The target is a phage head-tail adaptor from Paracoccaceae, possibly a single domain of it: MIKADFYKPTITKGDYQEDILSWAHQFSSGVKTKTVTFKDILAAQQSVSDVSLLVYCRKNPNTMAIESNWQVELAGDRYEVNGIDANPSNRAEIILYCERVTP

Starting nanobody, with residues numbered sequentially along the chain: QVQLQESGGGLVQAGSSLRLACAATGSDSIIVFFGWYRQAPGKQRGMVAIIKMDRKAYYADSVKGRFTISRDNAKNTVYLQMNSLKPEDTATYYCHAFAVPTDDDDPDQEQYWGQGTQVTVSS

Structure prediction before any mutation:
Amino acid sequence: MIKADFYKPTITKGDYQEDILSWAHQFSSGVKTKTVTFKDILAAQQSVSDVSLLVYCRKNPNTMAIESNWQVELAGDRYEVNGIDANPSNRAEIILYCERVTP
Amino acid sequence: QVQLQESGGGLVQAGSSLRLACAATGSDSIIVFFGWYRQAPGKQRGMVAIIKMDRKAYYADSVKGRFTISRDNAKNTVYLQMNSLKPEDTATYYCHAFAVPTDDDDPDQEQYWGQGTQVTVSS
């Protein structure tokens, strides 16, 4: 179990009506991670530039609120939530597909 | 454990449009990529379009601006909207999926291919 911090994107208007993106901390949770490993193929080569994880969260009201484009911080790195598997077949977990955010 | 079923191919005249669909069914996997590939007789199979789970898409130069790939993550289905079809687009079109098992104990990623659907574009 690794501590993960979850952030929701928040858009506000600047002085000139421009969108300003900020990240609002929502909650922390213990998670498990699995590094996504790609075999050598043309499609996988196009995605190799990003570090990808499966993030396993306990299903609860906090984690059930996670949406695509939220970010999660764990082990000193920041990741974007690109996909969510909220498996209805009685898993006690939610599985997130995440890609590392480059500064 | 993932099965891919293509549909939507056919015979059309140049300048027409077609929409291909491919539904993925089966195992507990997250499909990271969907792709469309095509193969004309006597040629190697080539990439047409790829779409990631976040919906970023990549196209071969020969179809850019004419074809649009999209995906419905809730239905595990990928689509290829093909506009302004040319005779050079004649090929068997294959659905491709790159999937990662969600089970902790499963091996790493697997690739899957559909059986193919024929697209024929006449002059």

All structures and effects on binding described here were computed, and none was measured.

## Step 1: positions 50, 100 and 103

With I50K, V100W and D103S in the starting nanobody, predicted binding was much weaker. No reliable binding pose emerged, and the swaps were dropped. In the binder, Ile50 in CDR2 had made no steady contact and Asp103 in CDR3 had only grazed target Lys34, whereas Val100, also in CDR3, had rested against target Val36 and Leu54. Tryptophan may have been too large for that hydrophobic spot, though the new charge at position 50 could also have contributed.

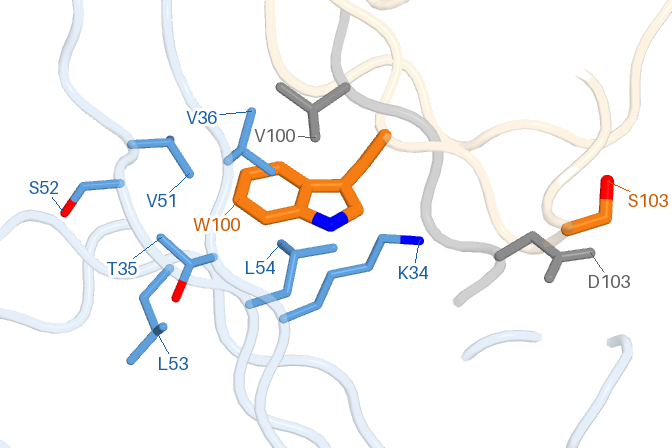
V100W and D103S near target Lys34, Val36 and Leu54, with old side chains in gray, new ones in orange and target residues in blue. The close-ups each come from a single predicted structure, whose polar contacts are dashed; the discussion ignores those that don't recur across predictions.

## Step 2: positions 54 and 101

D54L and P101I left predicted binding essentially unchanged, and neither was kept. In CDR2, leucine removed a negative charge from beside target Glu99 and lay against target Glu80 and Asn82. In CDR3, isoleucine lost the proline's backbone hydrogen bond to target Lys34. The pose shifted, and binder Asp104 lost its salt bridge to target Lys32, so gains and losses may have cancelled.

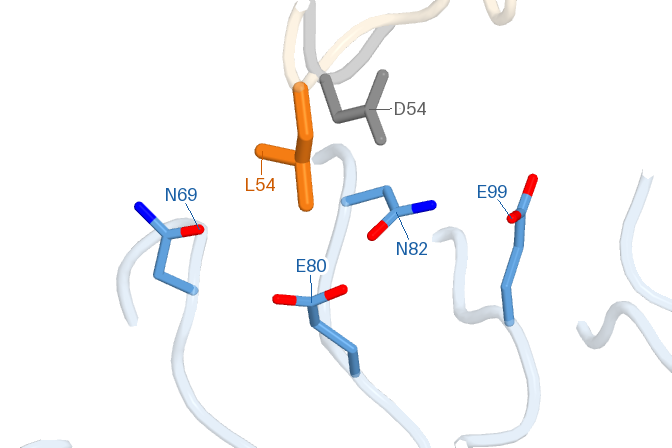
D54L with target Glu80, Asn82 and Glu99.

## Step 3: positions 33 and 111

Predicted affinity stayed about level after F33Y and Q111S, so the starting design was retained. The new CDR1 tyrosine still met target Phe38 and added a hydrogen bond to target Asp40. However, the binder moved, separating its Phe98 from target Phe38 and its Val100 from target Val36, which perhaps offset that bond. CDR3 position 111 had no lasting contact in either form.

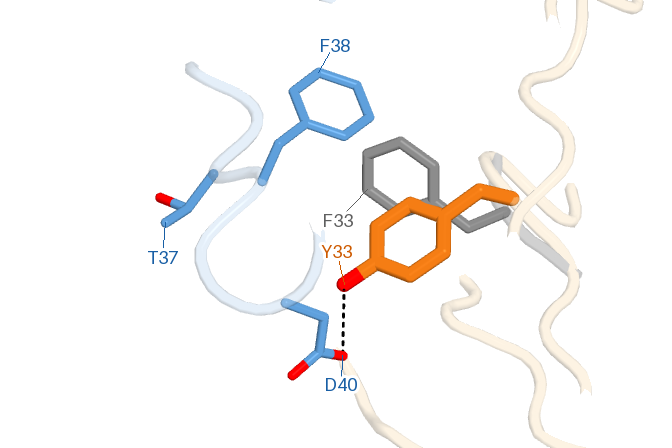
F33Y with target Thr37, Phe38 and Asp40, the old binder overlaid on the new pose.

## Step 4: positions 104 and 105

The CDR3 swaps D104Y and D105N greatly improved the modelled interface, and this became the best design so far. Binder Asp104 had formed a salt bridge with target Lys32 and touched target Tyr56. Tyrosine gave up the salt bridge but lay against both residues, and binder Gln109 gained a hydrogen bond to the backbone of target Thr35.

An aromatic ring can cover a lysine's hydrocarbon stem and a neighbouring ring, which may be worth more than an exposed charge pair. Position 105 made no steady contact, but neutralizing it could have eased repulsion within this acidic loop, so the credit could not be divided.

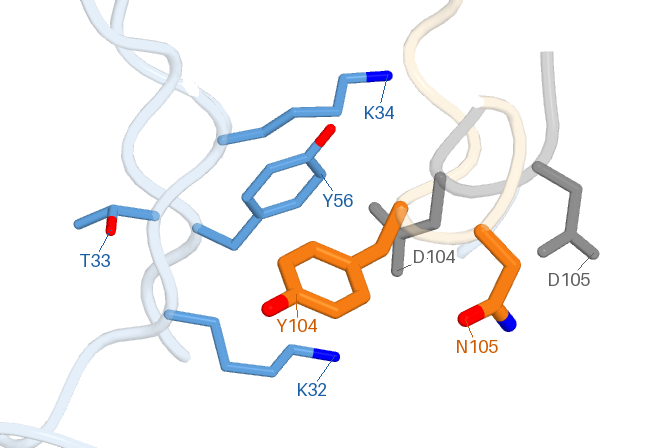
D104Y and D105N beside target Lys32, Thr33, Lys34 and Tyr56.

## Step 5: positions 53 and 102

M53I with T102S was predicted to impair binding and was set aside. Binder Met53 in CDR2 had reached target Gly83 and Tyr97, while the shorter, branched isoleucine reached only Tyr97. In a shifted pose, CDR3 Ser102 found target Pro88 and Ser89 but lacked the threonine's contact with target Ile95 and its backbone hydrogen bond to target Tyr56. Reduced nonpolar coverage at either site was a plausible cause.

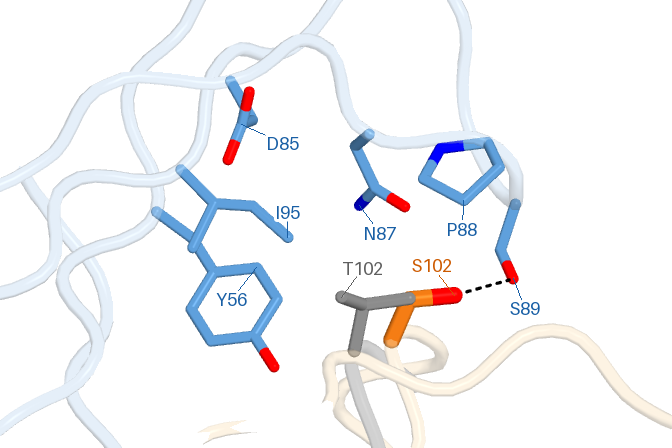
T102S among target Tyr56, Pro88, Ser89 and Ile95.

## Step 6: positions 32 and 58

Predicted affinity was far lower with V32D and Y58S, which were discarded. The variant could not be placed on the target with confidence. Binder Val32 in CDR1 had sat against target Phe38 and Tyr97, where a carboxylate would shed water without finding a compensating charge. That seemed the likelier cause, since binder Tyr58 in CDR2 had only brushed target Ser47.

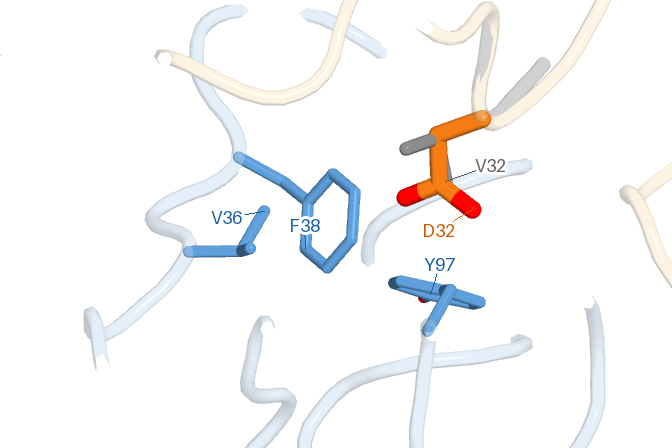
V32D with target Val36, Phe38 and Tyr97, the variant overlaid on the earlier design's pose.

## Step 7: positions 100 and 106

The modelled interface deteriorated when V100Y and D106Y entered CDR3, and both were left behind. Binder Tyr100 kept the contacts with target Val36 and Leu54 and added a hydrogen bond to the backbone of target Thr35. Binder position 106 retained its backbone bond to target Lys34. Yet the pose moved, taking binder Val32 off target Phe38 and binder Met53 off target Gly83. The extra bulk may have been accommodated at the expense of the other loops.

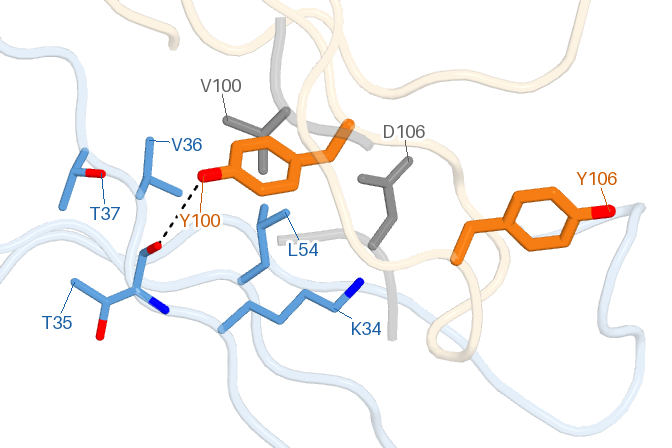
V100Y and D106Y along target Lys34, Thr35, Val36 and Leu54.

## Step 8: positions 33, 53 and 54

Together, F33L, M53Y and D54S were predicted to improve binding, and all were carried into a new best design so far. Binder Phe33 had touched target Phe38 and Val48. Leucine kept Phe38 and, as the pose shifted, met the helical target residues Ile41 and Leu42, a natural match for an aliphatic side chain.

Binder Tyr53 preserved the methionine's contacts with target Gly83 and Tyr97. Binder Ser54 touched target Asn82 and Tyr97 while removing a negative charge from the neighbourhood of target Glu99. Some CDR3 backbone hydrogen bonds were lost, apparently outweighed by the new packing, but no single swap could be credited.

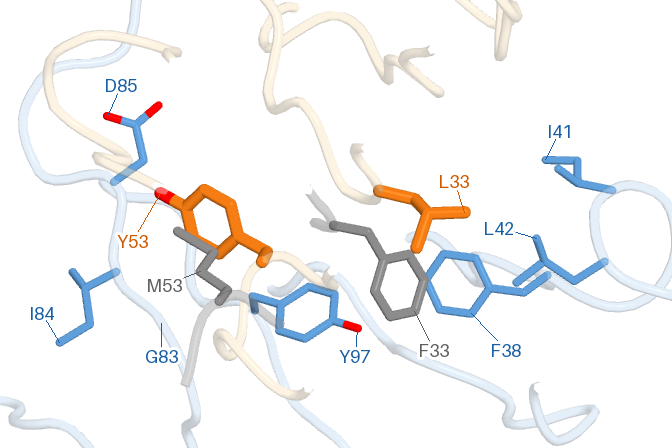
F33L and M53Y with target Phe38, Ile41, Leu42, Gly83 and Tyr97.

## Step 9: position 58

Y58H alone made no appreciable difference to predicted binding, and tyrosine stayed. It had only skimmed target Ser47, Val48 and Asp50, and histidine likewise just reached target Gln45. This peripheral CDR2 site seemed to accept either ring. A new salt bridge between binder Lys56 and target Glu99 brought no net predicted gain.

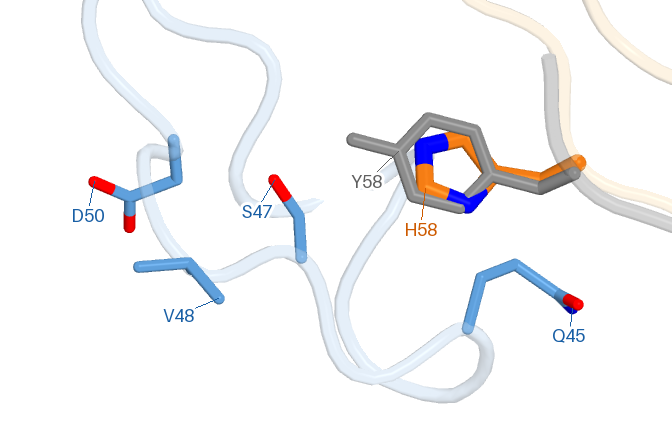
Y58H near target Gln45, Ser47, Val48 and Asp50.

## Step 10: position 32

The single swap V32W made predicted binding much weaker and was not adopted. Tryptophan kept the valine's contacts with target Val36, Phe38 and Tyr97 and added target Ser52, while nearby binder Asp28 lost its hold on target Ser89. The contacts alone did not explain so large a drop. Taken with V32D, it suggested a site that needs a side chain both nonpolar and small.

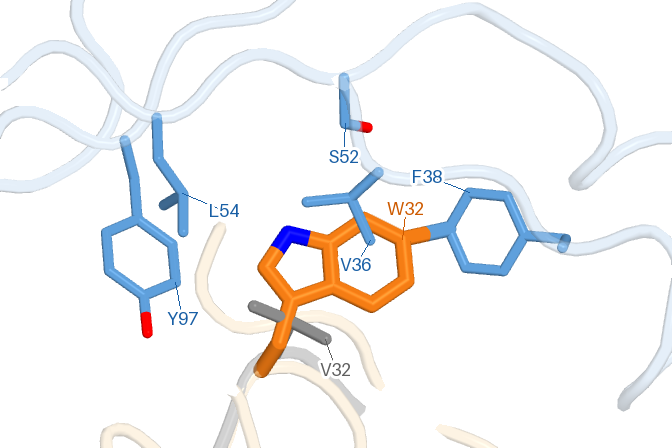
V32W among target Val36, Phe38, Ser52 and Tyr97.

## Step 11: positions 33, 58 and 101

Combining L33I, Y58A and P101S reduced predicted binding, so none went forward. Binder Ile33 still touched target Phe38 and Leu42 but missed Ile41, suggesting that the position of the side chain's branch mattered. Binder Ala58 lost the tyrosine's marginal contacts. In CDR3, Ser101 made a backbone hydrogen bond to target Lys34, where proline had bonded to target Tyr56, and it may also have loosened the loop.

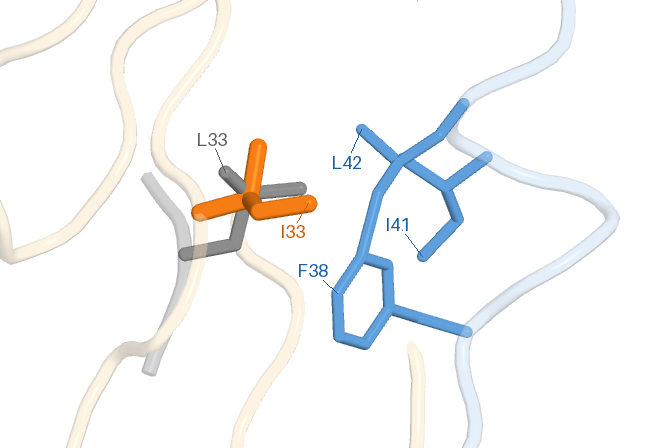
L33I against target Phe38, Ile41 and Leu42.

## Step 12: positions 52 and 100

K52S and V100A lowered predicted affinity sharply and were rejected. Binder Lys52 in CDR2 had laid its stem against target Phe38 and formed salt bridges with target Asp50 and Glu99. Serine, short and neutral, came only just within reach of target Tyr97 and Glu99, and the pose shifted. Binder Ala100 still touched target Leu54, so losing the lysine was the more evident explanation, although the smaller alanine may have added to it.

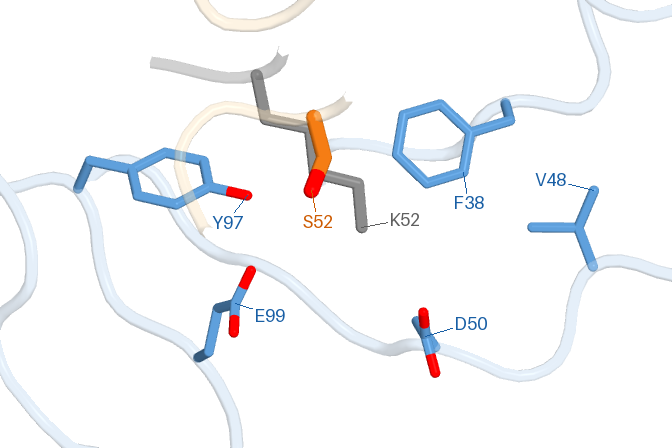
K52S with target Phe38, Asp50, Tyr97 and Glu99.

## Step 13: positions 59, 102 and 106

Predicted binding was weaker with Y59A, T102L and D106Q, leaving the best design so far in place. Binder Leu102 kept target Ile95 and bonded through its backbone to target Tyr56, but lost the threonine's contact with target Pro88 and hydrogen bond to target Ser89. Together with T102S, this hinted that both threonine's methyl and its hydroxyl were useful. Binder Gln106 kept the backbone bond to target Lys34. CDR2 position 59 stayed clear of the target, so any effect there was probably indirect.

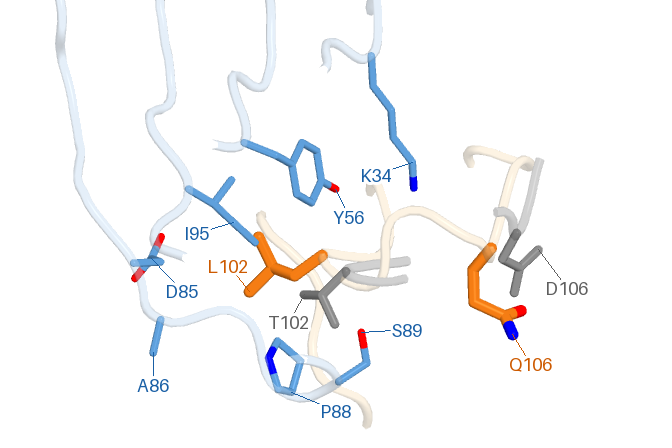
T102L and D106Q with target Lys34, Tyr56, Pro88, Ser89 and Ile95.

## Step 14: position 109

After Q109S, predicted affinity was about the same, and glutamine was retained. The shorter serine in CDR3 no longer made the hydrogen bond to the backbone of target Thr35. That bond evidently contributed little, perhaps because water could replace it.

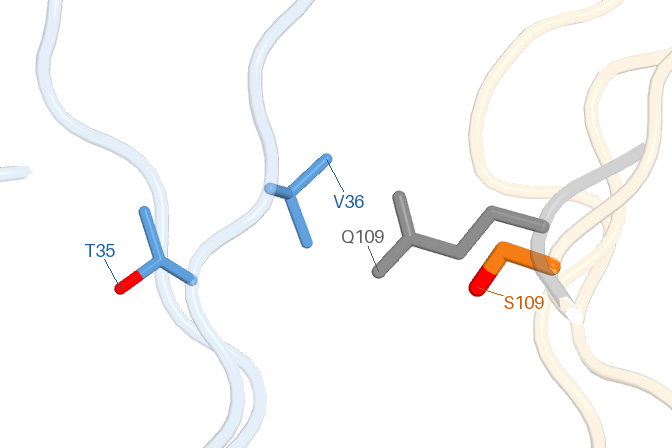
Q109S beside target Thr35 and Val36.

## Step 15: positions 33, 58 and 106

L33Y, Y58G and D106S caused the modelled interface to deteriorate and were not kept. Binder Tyr33 touched target Phe38 but neither Ile41 nor Leu42, and binder Met47, Ile50 and Phe98 lost target Gln45, Leu42 and Phe38, respectively. Tyrosine had been tolerated in place of phenylalanine in step 3, but here it seemed to undo the packing around leucine. Binder Gly58 made no stable contact and may have made CDR2 more flexible, while Ser106 preserved the backbone bond to target Lys34.

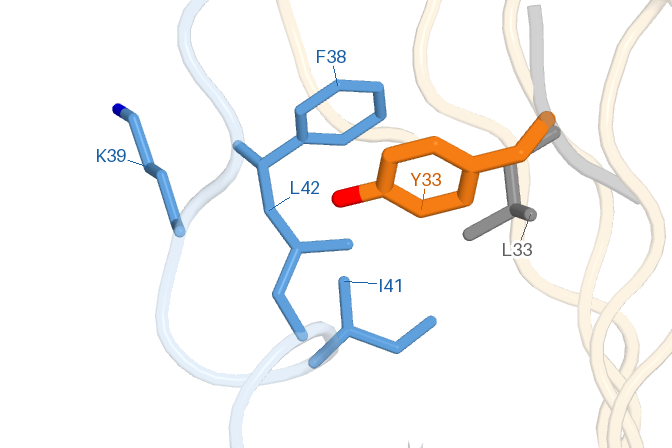
L33Y beside target Phe38, Ile41 and Leu42.

## Step 16: position 53

With Y53R alone, predicted binding was stronger, and the variant became the best design so far. Binder Tyr53 had covered target Gly83 and Tyr97. Arginine held on to Tyr97 and formed a salt bridge with target Asp85, its long stem and charged tip apparently suiting an aromatic surface bordered by an acid. Binder Asp28 was no longer close to that same acid and now touched target Pro88. Binder Ser54 gained a hydrogen bond to target Glu99, and Thr102 a backbone bond to target Tyr56.

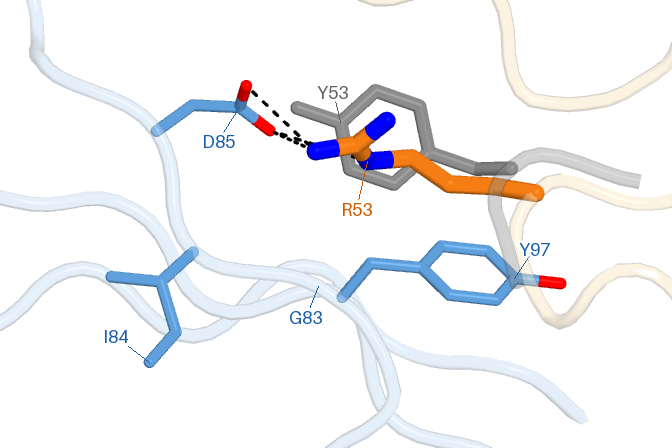
Y53R with target Gly83, Asp85 and Tyr97.

## Step 17: positions 28, 58 and 104

D28H, Y58P and Y104M were predicted to impair binding severely, and all were dropped. Binder Tyr104 had spanned target Lys32, Lys34 and Tyr56 and hydrogen-bonded to the backbone of target Thr33. Methionine retained only the Tyr56 contact and a backbone bond to Lys34, consistent with the value of an aromatic ring here.

Binder Pro58 lost target Gln45 and may have strained its strand, while His28 in CDR1 touched target Pro88 and Ser89. The pose also shifted, pulling binder Ile30 from target Leu54 and Ile95, so the cause may have been shared.

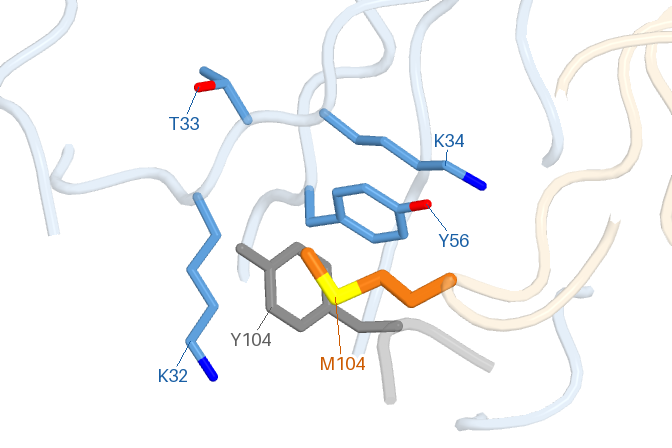
Y104M with target Lys32, Thr33, Lys34 and Tyr56.

## Step 18: positions 28 and 50

Predicted affinity was much lower with D28R and I50F, and neither was retained. Binder Arg28 left target Pro88 to form a salt bridge with target Asp85 and a hydrogen bond to the backbone of target Asn87. Binder Phe50 met target Ile41, where isoleucine had met Leu42. Meanwhile, binder Ile30 lost target Leu54, Asp85 and Ile95. The new polar contacts may have cost CDR1 its hydrophobic seat, although the bulkier residue at 50 could also have been responsible.

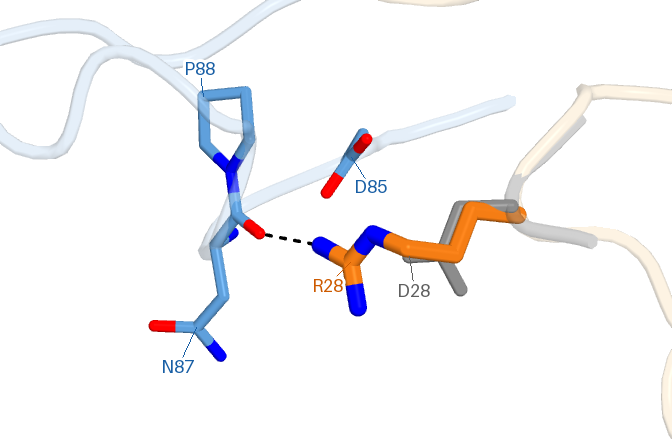
D28R with target Asp85, Asn87 and Pro88, the old binder overlaid on the new pose.

## What the predictions favor

The best design overall came from step 16 and differed from the start by F33L, M53R, D54S, D104Y and D105N. Its predicted binding was far stronger than the starting design's, and its interface was modelled with confidence.

Final sequence: QVQLQESGGGLVQAGSSLRLACAATGSDSIIVLFGWYRQAPGKQRGMVAIIKRSRKAYYADSVKGRFTISRDNAKNTVYLQMNSLKPEDTATYYCHAFAVPTDYNDPDQEQYWGQGTQVTVSS

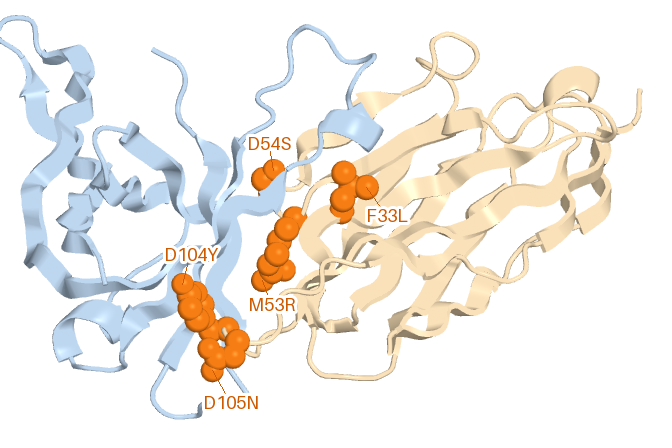
The whole final complex, with the target in pale blue, the binder in pale orange and side chains that differ from the start as orange spheres.

The predictions favored closely fitted nonpolar side chains at the centre. Binder Ile30, Val32 and Val100 covered the target surface formed by Val36, Phe38, Leu54, Ile95 and Tyr97, while binder Leu33, Ile50 and Phe98 met target Phe38, Ile41 and Leu42.

In CDR2, they favored long basic residues, with Lys52 against target Phe38 and Arg53 pairing with target Asp85, alongside a small neutral Ser54 by target Glu99. In CDR3, they favored Thr102 between target Ser89 and Ile95, and Tyr104 across target Lys32, Lys34 and Tyr56, supported by backbone hydrogen bonds. Binder position 109 tolerated serine, and 58 tolerated histidine.

The changes to avoid were bulk or charge at binder position 32, larger or smaller residues at 100, shortening Lys52, and replacing Ile50 or Tyr104, along with basic or aromatic residues at 28. Of these, only tryptophan at 32 was tested alone. Added hydrogen bonds and salt bridges generally did not improve predicted binding when the existing hydrophobic packing was disturbed.